Researcher: The target is the heme-degrading monooxygenase HmoA from Streptomycetaceae.

Target sequence: MVLEIAAMEIRAGAEDEFTAAYAEVRRSVLTHPGVHEIRLVRGVESTSRFMLLVEWEDVSTHEKFRQSEQFQTWRWTLAPYLAAPSQGEHYRDV

Starting minibinder: SMLERFLELLRENPDSPELPERLRELIREVRENGSREEQIEVVVAVARRLQRLIRKAREEGDEKAYRILTELYKILMRNFEDILEEKSDLW

The two are predicted to dock like this:
Amino acid sequence: MVLEIAAMEIRAGAEDEFTAAYAEVRRSVLTHPGVHEIRLVRGVESTSRFMLLVEWEDVSTHEKFRQSEQFQTWRWTLAPYLAAPSQGEHYRDV
Amino acid sequence: SMLERFLELLRENPDSPELPERLRELIREVRENGSREEQIEVVVAVARRLQRLIRKAREEGDEKAYRILTELYKILMRNFEDILEEKSDLW
């Protein structure tokens, strides 16, 4: 199990649209083999800042997802809302 | 601007069969003559408008508009995959 964490800065004024878009595509990600959980949380202090949290079986499962049609739909749907490039990293429990 | 004219046509006639060619014209212009910043602004503006219209067409059961609008979204995204990959390399 690895946790992917990605910080996202969303274009000001597009935050509600972004959360609606996320809600529409999250279900397809959850059905991909090896995805255990997906959460999106929004900053309280910085309301345009979001954190994506994805629990993967392992890093190779995430890499396999990146080759899927579900990933293309996911990226095409959410990327237009980003104010800046966003990159995720994988973490393990200590 | 060409973007503003396209967005107005899209607002007034979201089920027009002319829209795919008008979008291709806009994309050609901005890819050939626009800066990277201008290309990003076109992708963002058109994508956000299309997502709103697609949701509305779905909610209203407007199948003609839904089909054309989803075609437009695919045209837009395929022509700007480089920009989208740079913004979302993490997922």

Modeller: All structures and binding outcomes here are computed, not measured.

Researcher: What happens with Arg48 to Ile, Leu90 to Asp and Trp91 to Phe in the binder?

Modeller: The variant is about level by the score, so the starting design remains the current lead. Ile48, in helix 3, keeps packing on target Tyr81 but gives up the salt bridge to Glu17. In the binder's tail, Asp90 hydrogen-bonds to the backbone of target Gly88, and Phe91 fills much the same hydrophobic pocket as tryptophan, around target Met8, Trp74 and Leu82. Gains and losses may cancel.

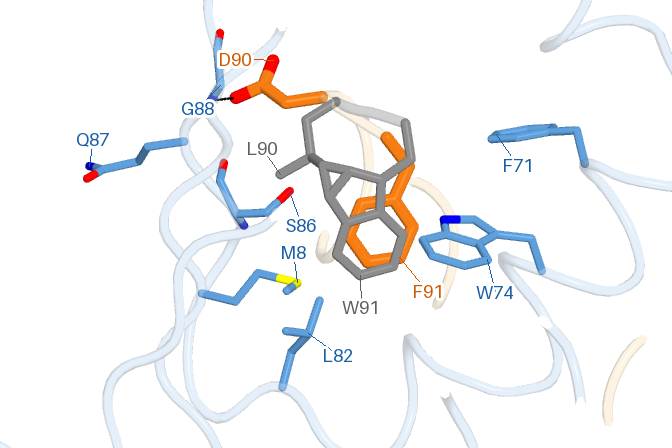
Trp91 to Phe and Leu90 to Asp near target Met8, Trp74 and Gly88, with old side chains gray, new ones orange and target residues blue. Only one of the repeated predictions is pictured each time, with dashes for its possible hydrogen bonds; the discussion ignores those that don't recur across predictions.

Researcher: And Val44 to Arg, Leu90 to Arg and Trp91 to Val?

Modeller: That is far inferior by the score, with no reliable binding pose. Val44 lies against target Arg11, where another positive charge could be repelled. Valine at 91 is probably too short to replace the tryptophan's pocket contacts.

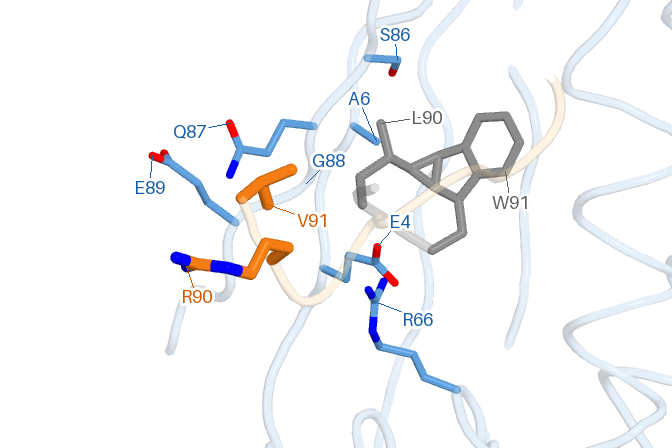
Trp91 to Val and Leu90 to Arg, overlaid on the earlier pose, near target Arg66, Ser86 and Gln87.

Researcher: How about Arg48 to Tyr, Met77 to Ile and Asp89 to Glu?

Modeller: By the score it is much inferior, and its placement is uncertain. Tyrosine cannot form the salt bridge to target Glu17, though the variant with Ile48 holds level without it. Branched isoleucine might fit target Trp76 less well than the flexible Met77 of helix 4, but the cause is unclear.

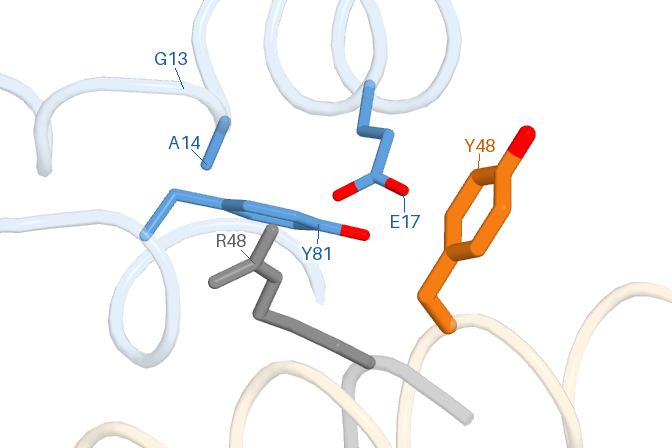
Arg48 to Tyr beside target Glu17 and Tyr81.

Researcher: What of Val44 to Phe, Met77 to Tyr and Asp89 to Tyr?

Modeller: This variant is inferior by a wide margin on the score. Phe44 reaches more target surface, including Pro80 and Tyr81, and Tyr77 still touches Trp76. However, binder Arg78 leaves Trp76, and Trp91 loses target Met8 and Leu78. The added rings may displace useful packing.

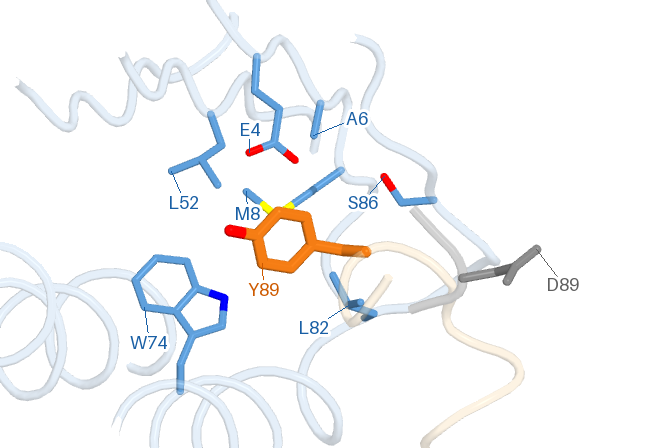
Asp89 to Tyr, with the old binder overlaid on the new pose, near target Met8, Trp74 and Ser86.

Researcher: Suppose we take Gln51 to Met, Glu86 to Lys and Leu90 to Ala?

Modeller: The score rates it far inferior, and no dependable pose emerges. Gln51, in helix 3, hydrogen-bonds to target Tyr81 and the Thr77 backbone, and methionine cannot reproduce that pair. Alanine also trims the side chain resting on target Gln87, while binder Glu86 only grazes the target to begin with.

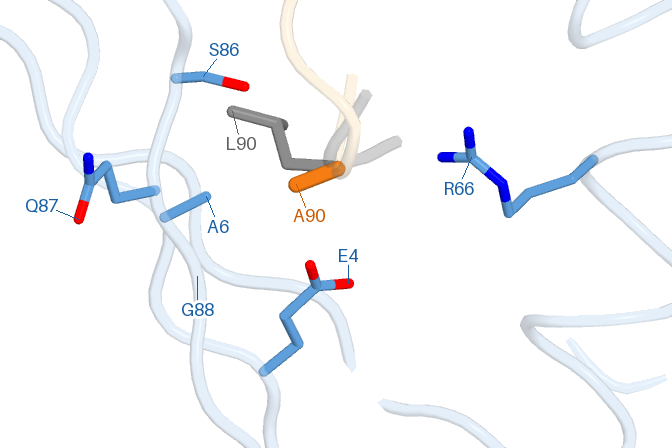
Leu90 to Ala near target Ser86, Gln87 and Gly88.

Researcher: And Val44 to Ala, Met77 to Gly and Lys87 to Ile?

Modeller: It is greatly inferior by the score, without a trustworthy pose. Glycine removes the side chain that covers target Trp76 and may loosen helix 4. Isoleucine cannot replace the side-chain hydrogen bond from Lys87 to the backbone of target Leu82. The part played by Ala44 is unknown.

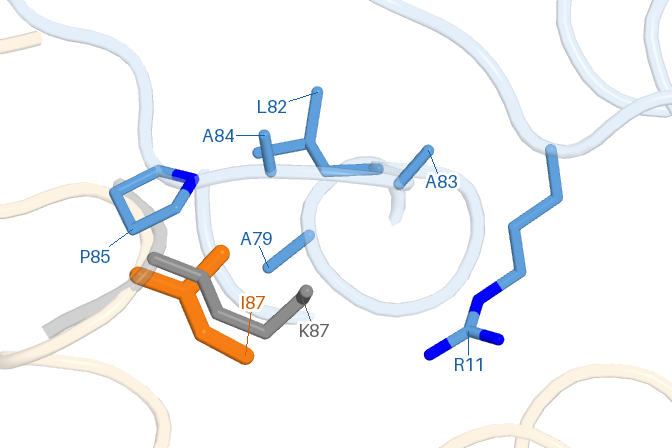
Lys87 to Ile near target Arg11, Leu82 and Pro85.

Researcher: What about Ala47 to Ile, Gln51 to Leu and Lys74 to Asn?

Modeller: By the score, this is far inferior, and the complex is poorly determined. Ala47 sits against target Pro80, where isoleucine may be too bulky. Leucine cannot make the hydrogen bonds of Gln51, and asparagine shortens a side chain that lies on target Trp76.

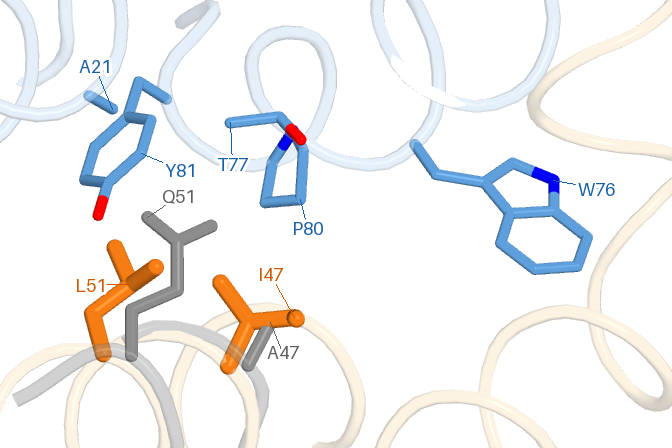
Gln51 to Leu and Ala47 to Ile, overlaid on the earlier pose, near target Thr77, Pro80 and Tyr81.

Researcher: How do Arg48 to Lys, Glu86 to Asp and Leu90 to Phe fare?

Modeller: They make a variant much inferior by the score, with no convincing pose. The first two swaps preserve charge, and the third keeps a hydrophobic residue where leucine meets target Gln87. The contacts do not explain so large a drop.

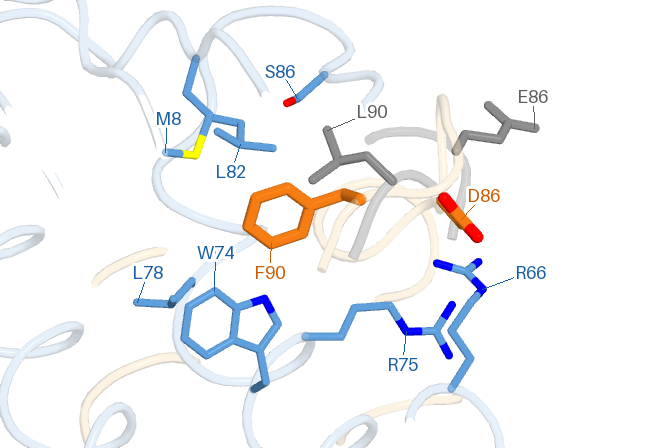
Leu90 to Phe and Glu86 to Asp near target Arg66, Arg75 and Ser86.

Researcher: And Arg48 to Ile, Leu84 to Ile and Ser88 to Ala?

Modeller: This one is superior by the score and becomes the current lead, with all three swaps carried forward. In helix 4, Leu84 packs on target Pro80, whereas Ile84 also reaches Arg75 and Ala79. Ala88 keeps the contact with Arg75 and favors a helix more than serine does. Ile48 again retains target Tyr81 without the salt bridge. Better nonpolar packing may account for the gain, though no swap is isolated.

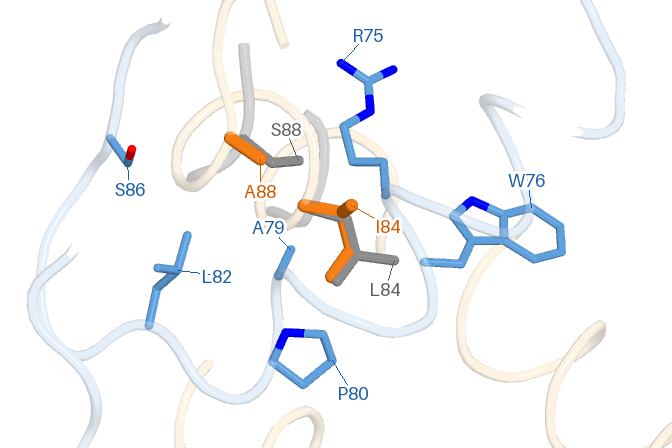
Leu84 to Ile and Ser88 to Ala near target Arg75, Ala79 and Pro80.

Researcher: What about Val44 to Ala, Glu85 to Ala and Trp91 to Gln?

Modeller: The score rates it superior, so these three swaps join the current lead. Gln91 gives up packing on target Phe71, Leu78 and Leu82, but keeps Met8, reaches Leu52 and adds a hydrogen bond to Trp74 alongside those to Ser86 and His62. The pocket apparently accepts a well-placed amide. Ala85 loses the salt bridge to target Arg75, but binder Glu81 forms one instead and also hydrogen-bonds to Trp76. Ala44 still touches target Arg11, which gains a salt bridge from binder Glu41. The credit belongs to the set.

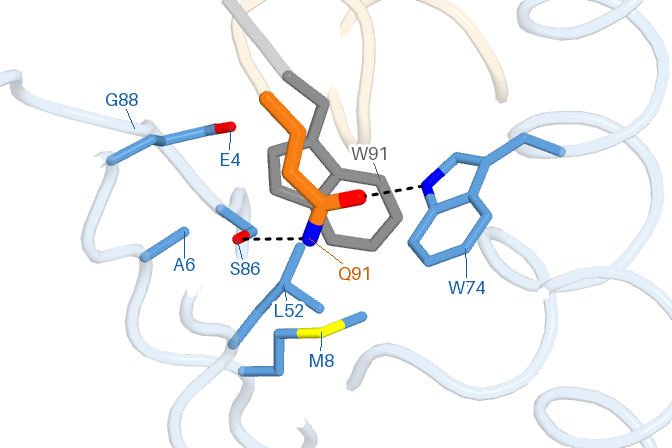
Trp91 to Gln near target Met8, Leu52, Trp74 and Ser86.

Researcher: And Asp15 to Gly, Met77 to Ala and Lys87 to Ile?

Modeller: The result is far inferior by the score. Position 15 makes no lasting target contact either way. Ala77 still touches target Trp76, but binder Arg78 loses its packing there and Glu81 its hydrogen bond. Ile87 only brushes the target, dropping the bonds to Leu82 and Ser86. Both patches probably suffer.

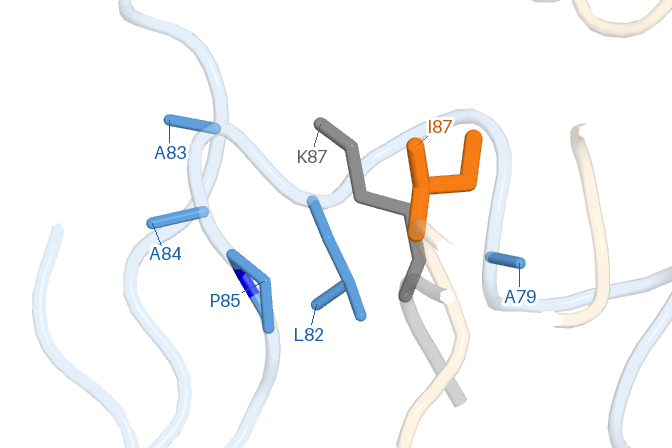
Lys87 to Ile near target Ala79, Leu82 and Pro85.

Researcher: How about Gln51 to His, Ala88 to Trp and Gln91 to Tyr?

Modeller: It is heavily inferior by the score. His51 keeps the hydrogen bond to target Tyr81 but loses the one to Thr77. Trp88 spreads into the pocket around target Met8 and Trp74, while Tyr91 lies toward Glu4 and Phe65, without the glutamine's hydrogen bonds. The extra packing seems not to compensate.

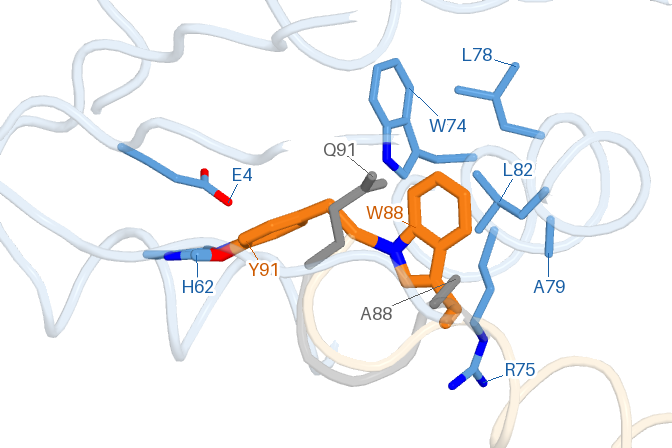
Gln91 to Tyr and Ala88 to Trp near target Glu4, His62 and Trp74.

Researcher: What happens with Arg52 to His, Glu81 to Met and Leu90 to Val?

Modeller: By the score, that is far inferior. Two salt bridges disappear, from binder Arg52 to target Glu17 and from binder Glu81 to target Arg75. Val90 still touches target Gln87 but loses the backbone bonds to Arg66 and Gly88, and binder Gln91 slips off Met8 and Leu52. Any of these losses could contribute.

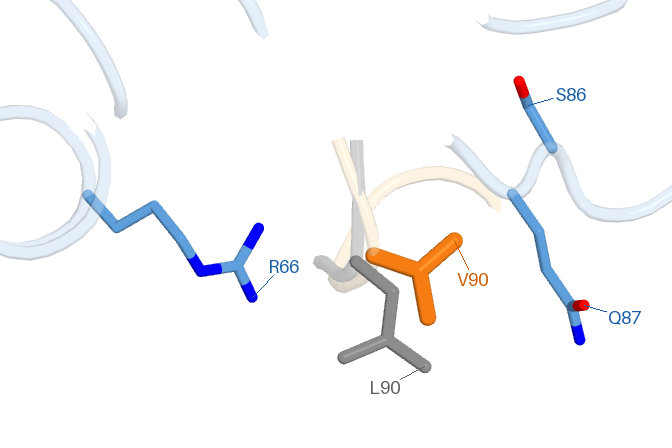
Leu90 to Val near target Arg66, Ser86 and Gln87.

Researcher: And Arg55 to Ile, Lys74 to Gln and Gln91 to Ile?

Modeller: The score puts it as much inferior to the current lead. Ile55, in helix 3, cannot keep the salt bridge to target Glu24. Ile91 retains its backbone bond to target His62 but loses the hydrogen bonds to Trp74 and Ser86, which suggests that hydrophobicity is no substitute. Binder position 74 only skims Trp76 in either form.

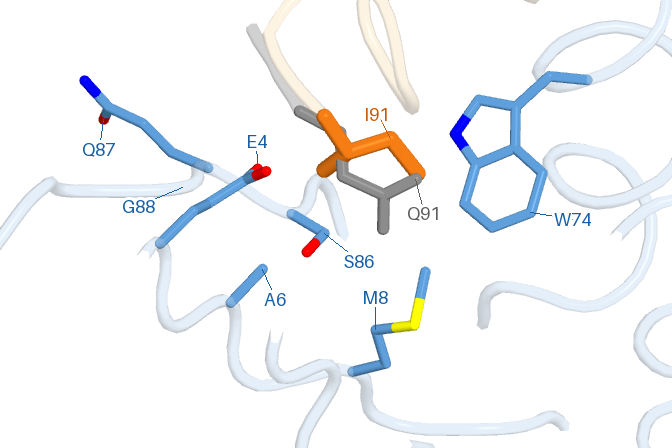
Gln91 to Ile near target Met8, Trp74 and Ser86.

Researcher: What of Glu41 to Gly, Glu81 to Gln and Gln91 to Glu?

Modeller: This variant is far inferior by the score. The first two swaps remove the acids paired with target Arg11 and Arg75. Glu91 resembles glutamine in shape but puts a negative charge beside target Glu4, a likely repulsion. A new salt bridge from binder Asp89 to target Arg66 does not rescue it.

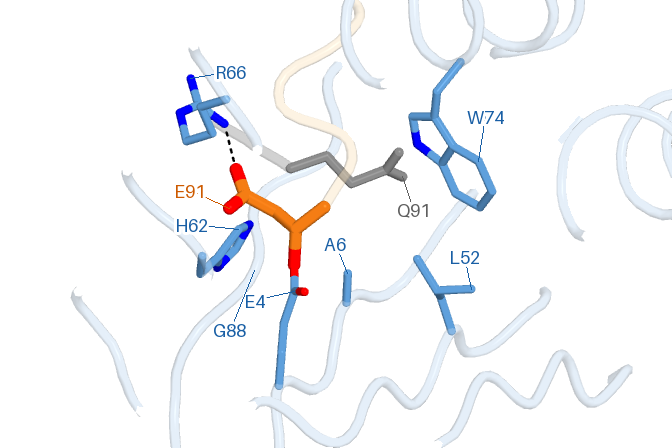
Gln91 to Glu near target Glu4, His62 and Trp74.

Researcher: And Ala44 to Lys, Tyr73 to Phe and Glu86 to Asp?

Modeller: It comes out greatly inferior by the score, with no settled pose. Lysine, like arginine earlier, would bring positive charge next to target Arg11. Phenylalanine lacks the hydroxyl with which binder Tyr73 bonds to the backbone of target Trp76. Both are plausible costs, while the effect of Asp86 is unclear.

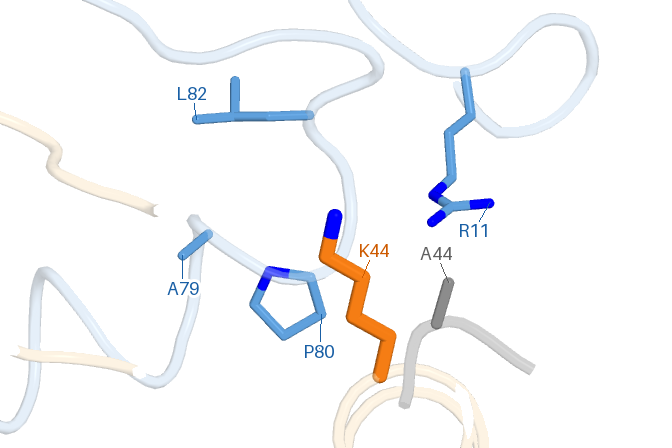
Ala44 to Lys near target Arg11 and Pro80.

Researcher: How about Arg55 to Asn, Asp89 to Trp and Gln91 to Leu?

Modeller: By the score it is inferior by a large margin. Asn55 loses target Glu24, and Trp89 trades a salt bridge with target Arg75 for packing on Ser86 and Gln87. Leu91 finds hydrophobic partners in target Leu52, Val54 and Phe65 but makes no hydrogen bonds. Exchanging specific polar pairs for packing appears costly here.

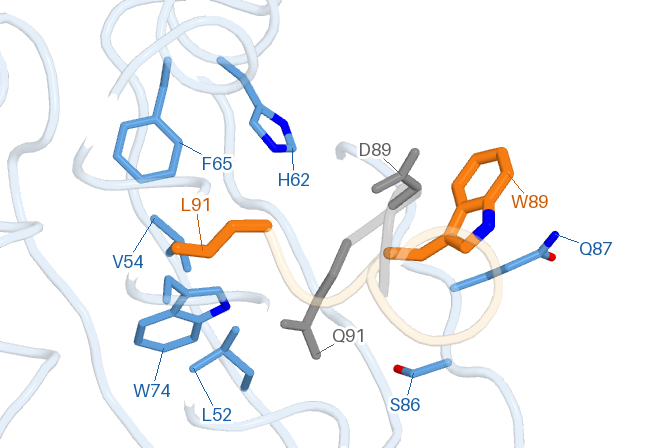
Gln91 to Leu and Asp89 to Trp near target Leu52, Phe65 and Gln87.

Researcher: And Arg52 to Asp, Asp89 to Trp and Gln91 to His?

Modeller: That is far inferior by the score. Asp52 reverses the charge that pairs with target Glu17, and Trp89 again forfeits the Arg75 salt bridge. His91 sits only loosely in the pocket, and binder Leu90 loses its backbone bonds to target Arg66 and Gly88, suggesting a poorly anchored tail.

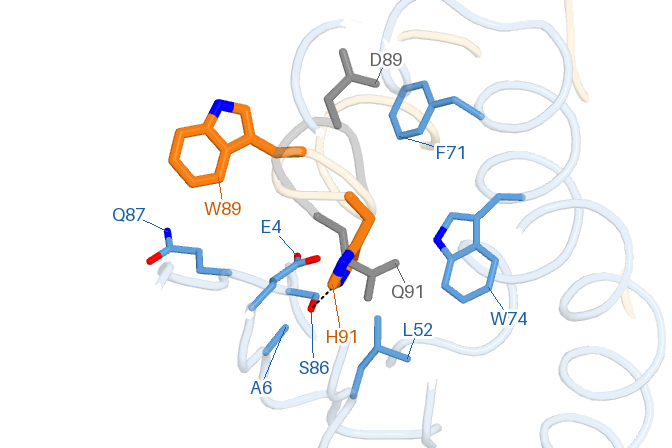
Gln91 to His and Asp89 to Trp near target Leu52, Trp74 and Gln87.

Researcher: Which design is best overall?

Modeller: The current lead, carrying Val44 to Ala, Arg48 to Ile, Leu84 to Ile, Glu85 to Ala, Ser88 to Ala and Trp91 to Gln. It is far superior to the start by the score, and its predicted interface is confident.

Final sequence: SMLERFLELLRENPDSPELPERLRELIREVRENGSREEQIEVVAAVAIRLQRLIRKAREEGDEKAYRILTELYKILMRNFEDIIAEKADLQ

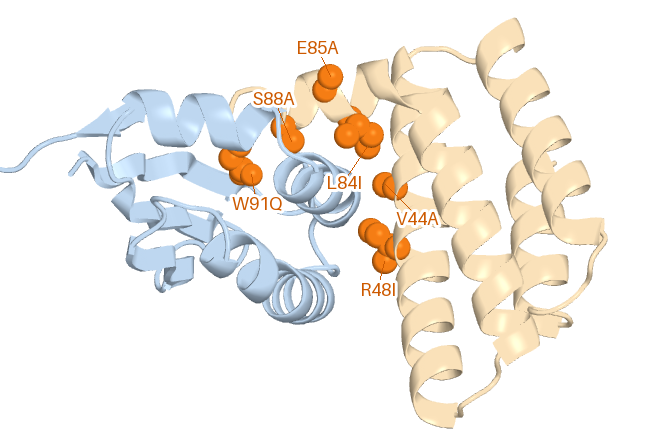
The final complex, with the target pale blue, the binder pale orange and the changed side chains as orange spheres.

Researcher: What does this target want from a binder?

Modeller: Every variant combines swaps, so each preference is an inference. On helix 3, the predictions favor small residues at 44 and 47 against target Arg11 and Pro80, isoleucine at 48 on Tyr81, and glutamine at 51 bonding to Thr77 and Tyr81. Binder Glu41, Arg52 and Arg55 complement the charges of target Arg11, Glu17 and Glu24.

On helix 4, they favor Tyr73, Met77, Arg78 and Glu81 around target Trp76, compact nonpolar Ile84 and Ala88 against Arg75, and Lys87 bonding to the Leu82 backbone. Target Arg75 pairs with binder Glu81 and Asp89. In the tail, Leu90 is held by backbone bonds, and a neutral amide at 91 bonds to target Trp74 and Ser86.

The predictions argue against bulk or positive charge at 44, acid at 91, large rings at 88 or 89, and replacing the favored hydrogen bonds and salt bridges with hydrophobic contact alone.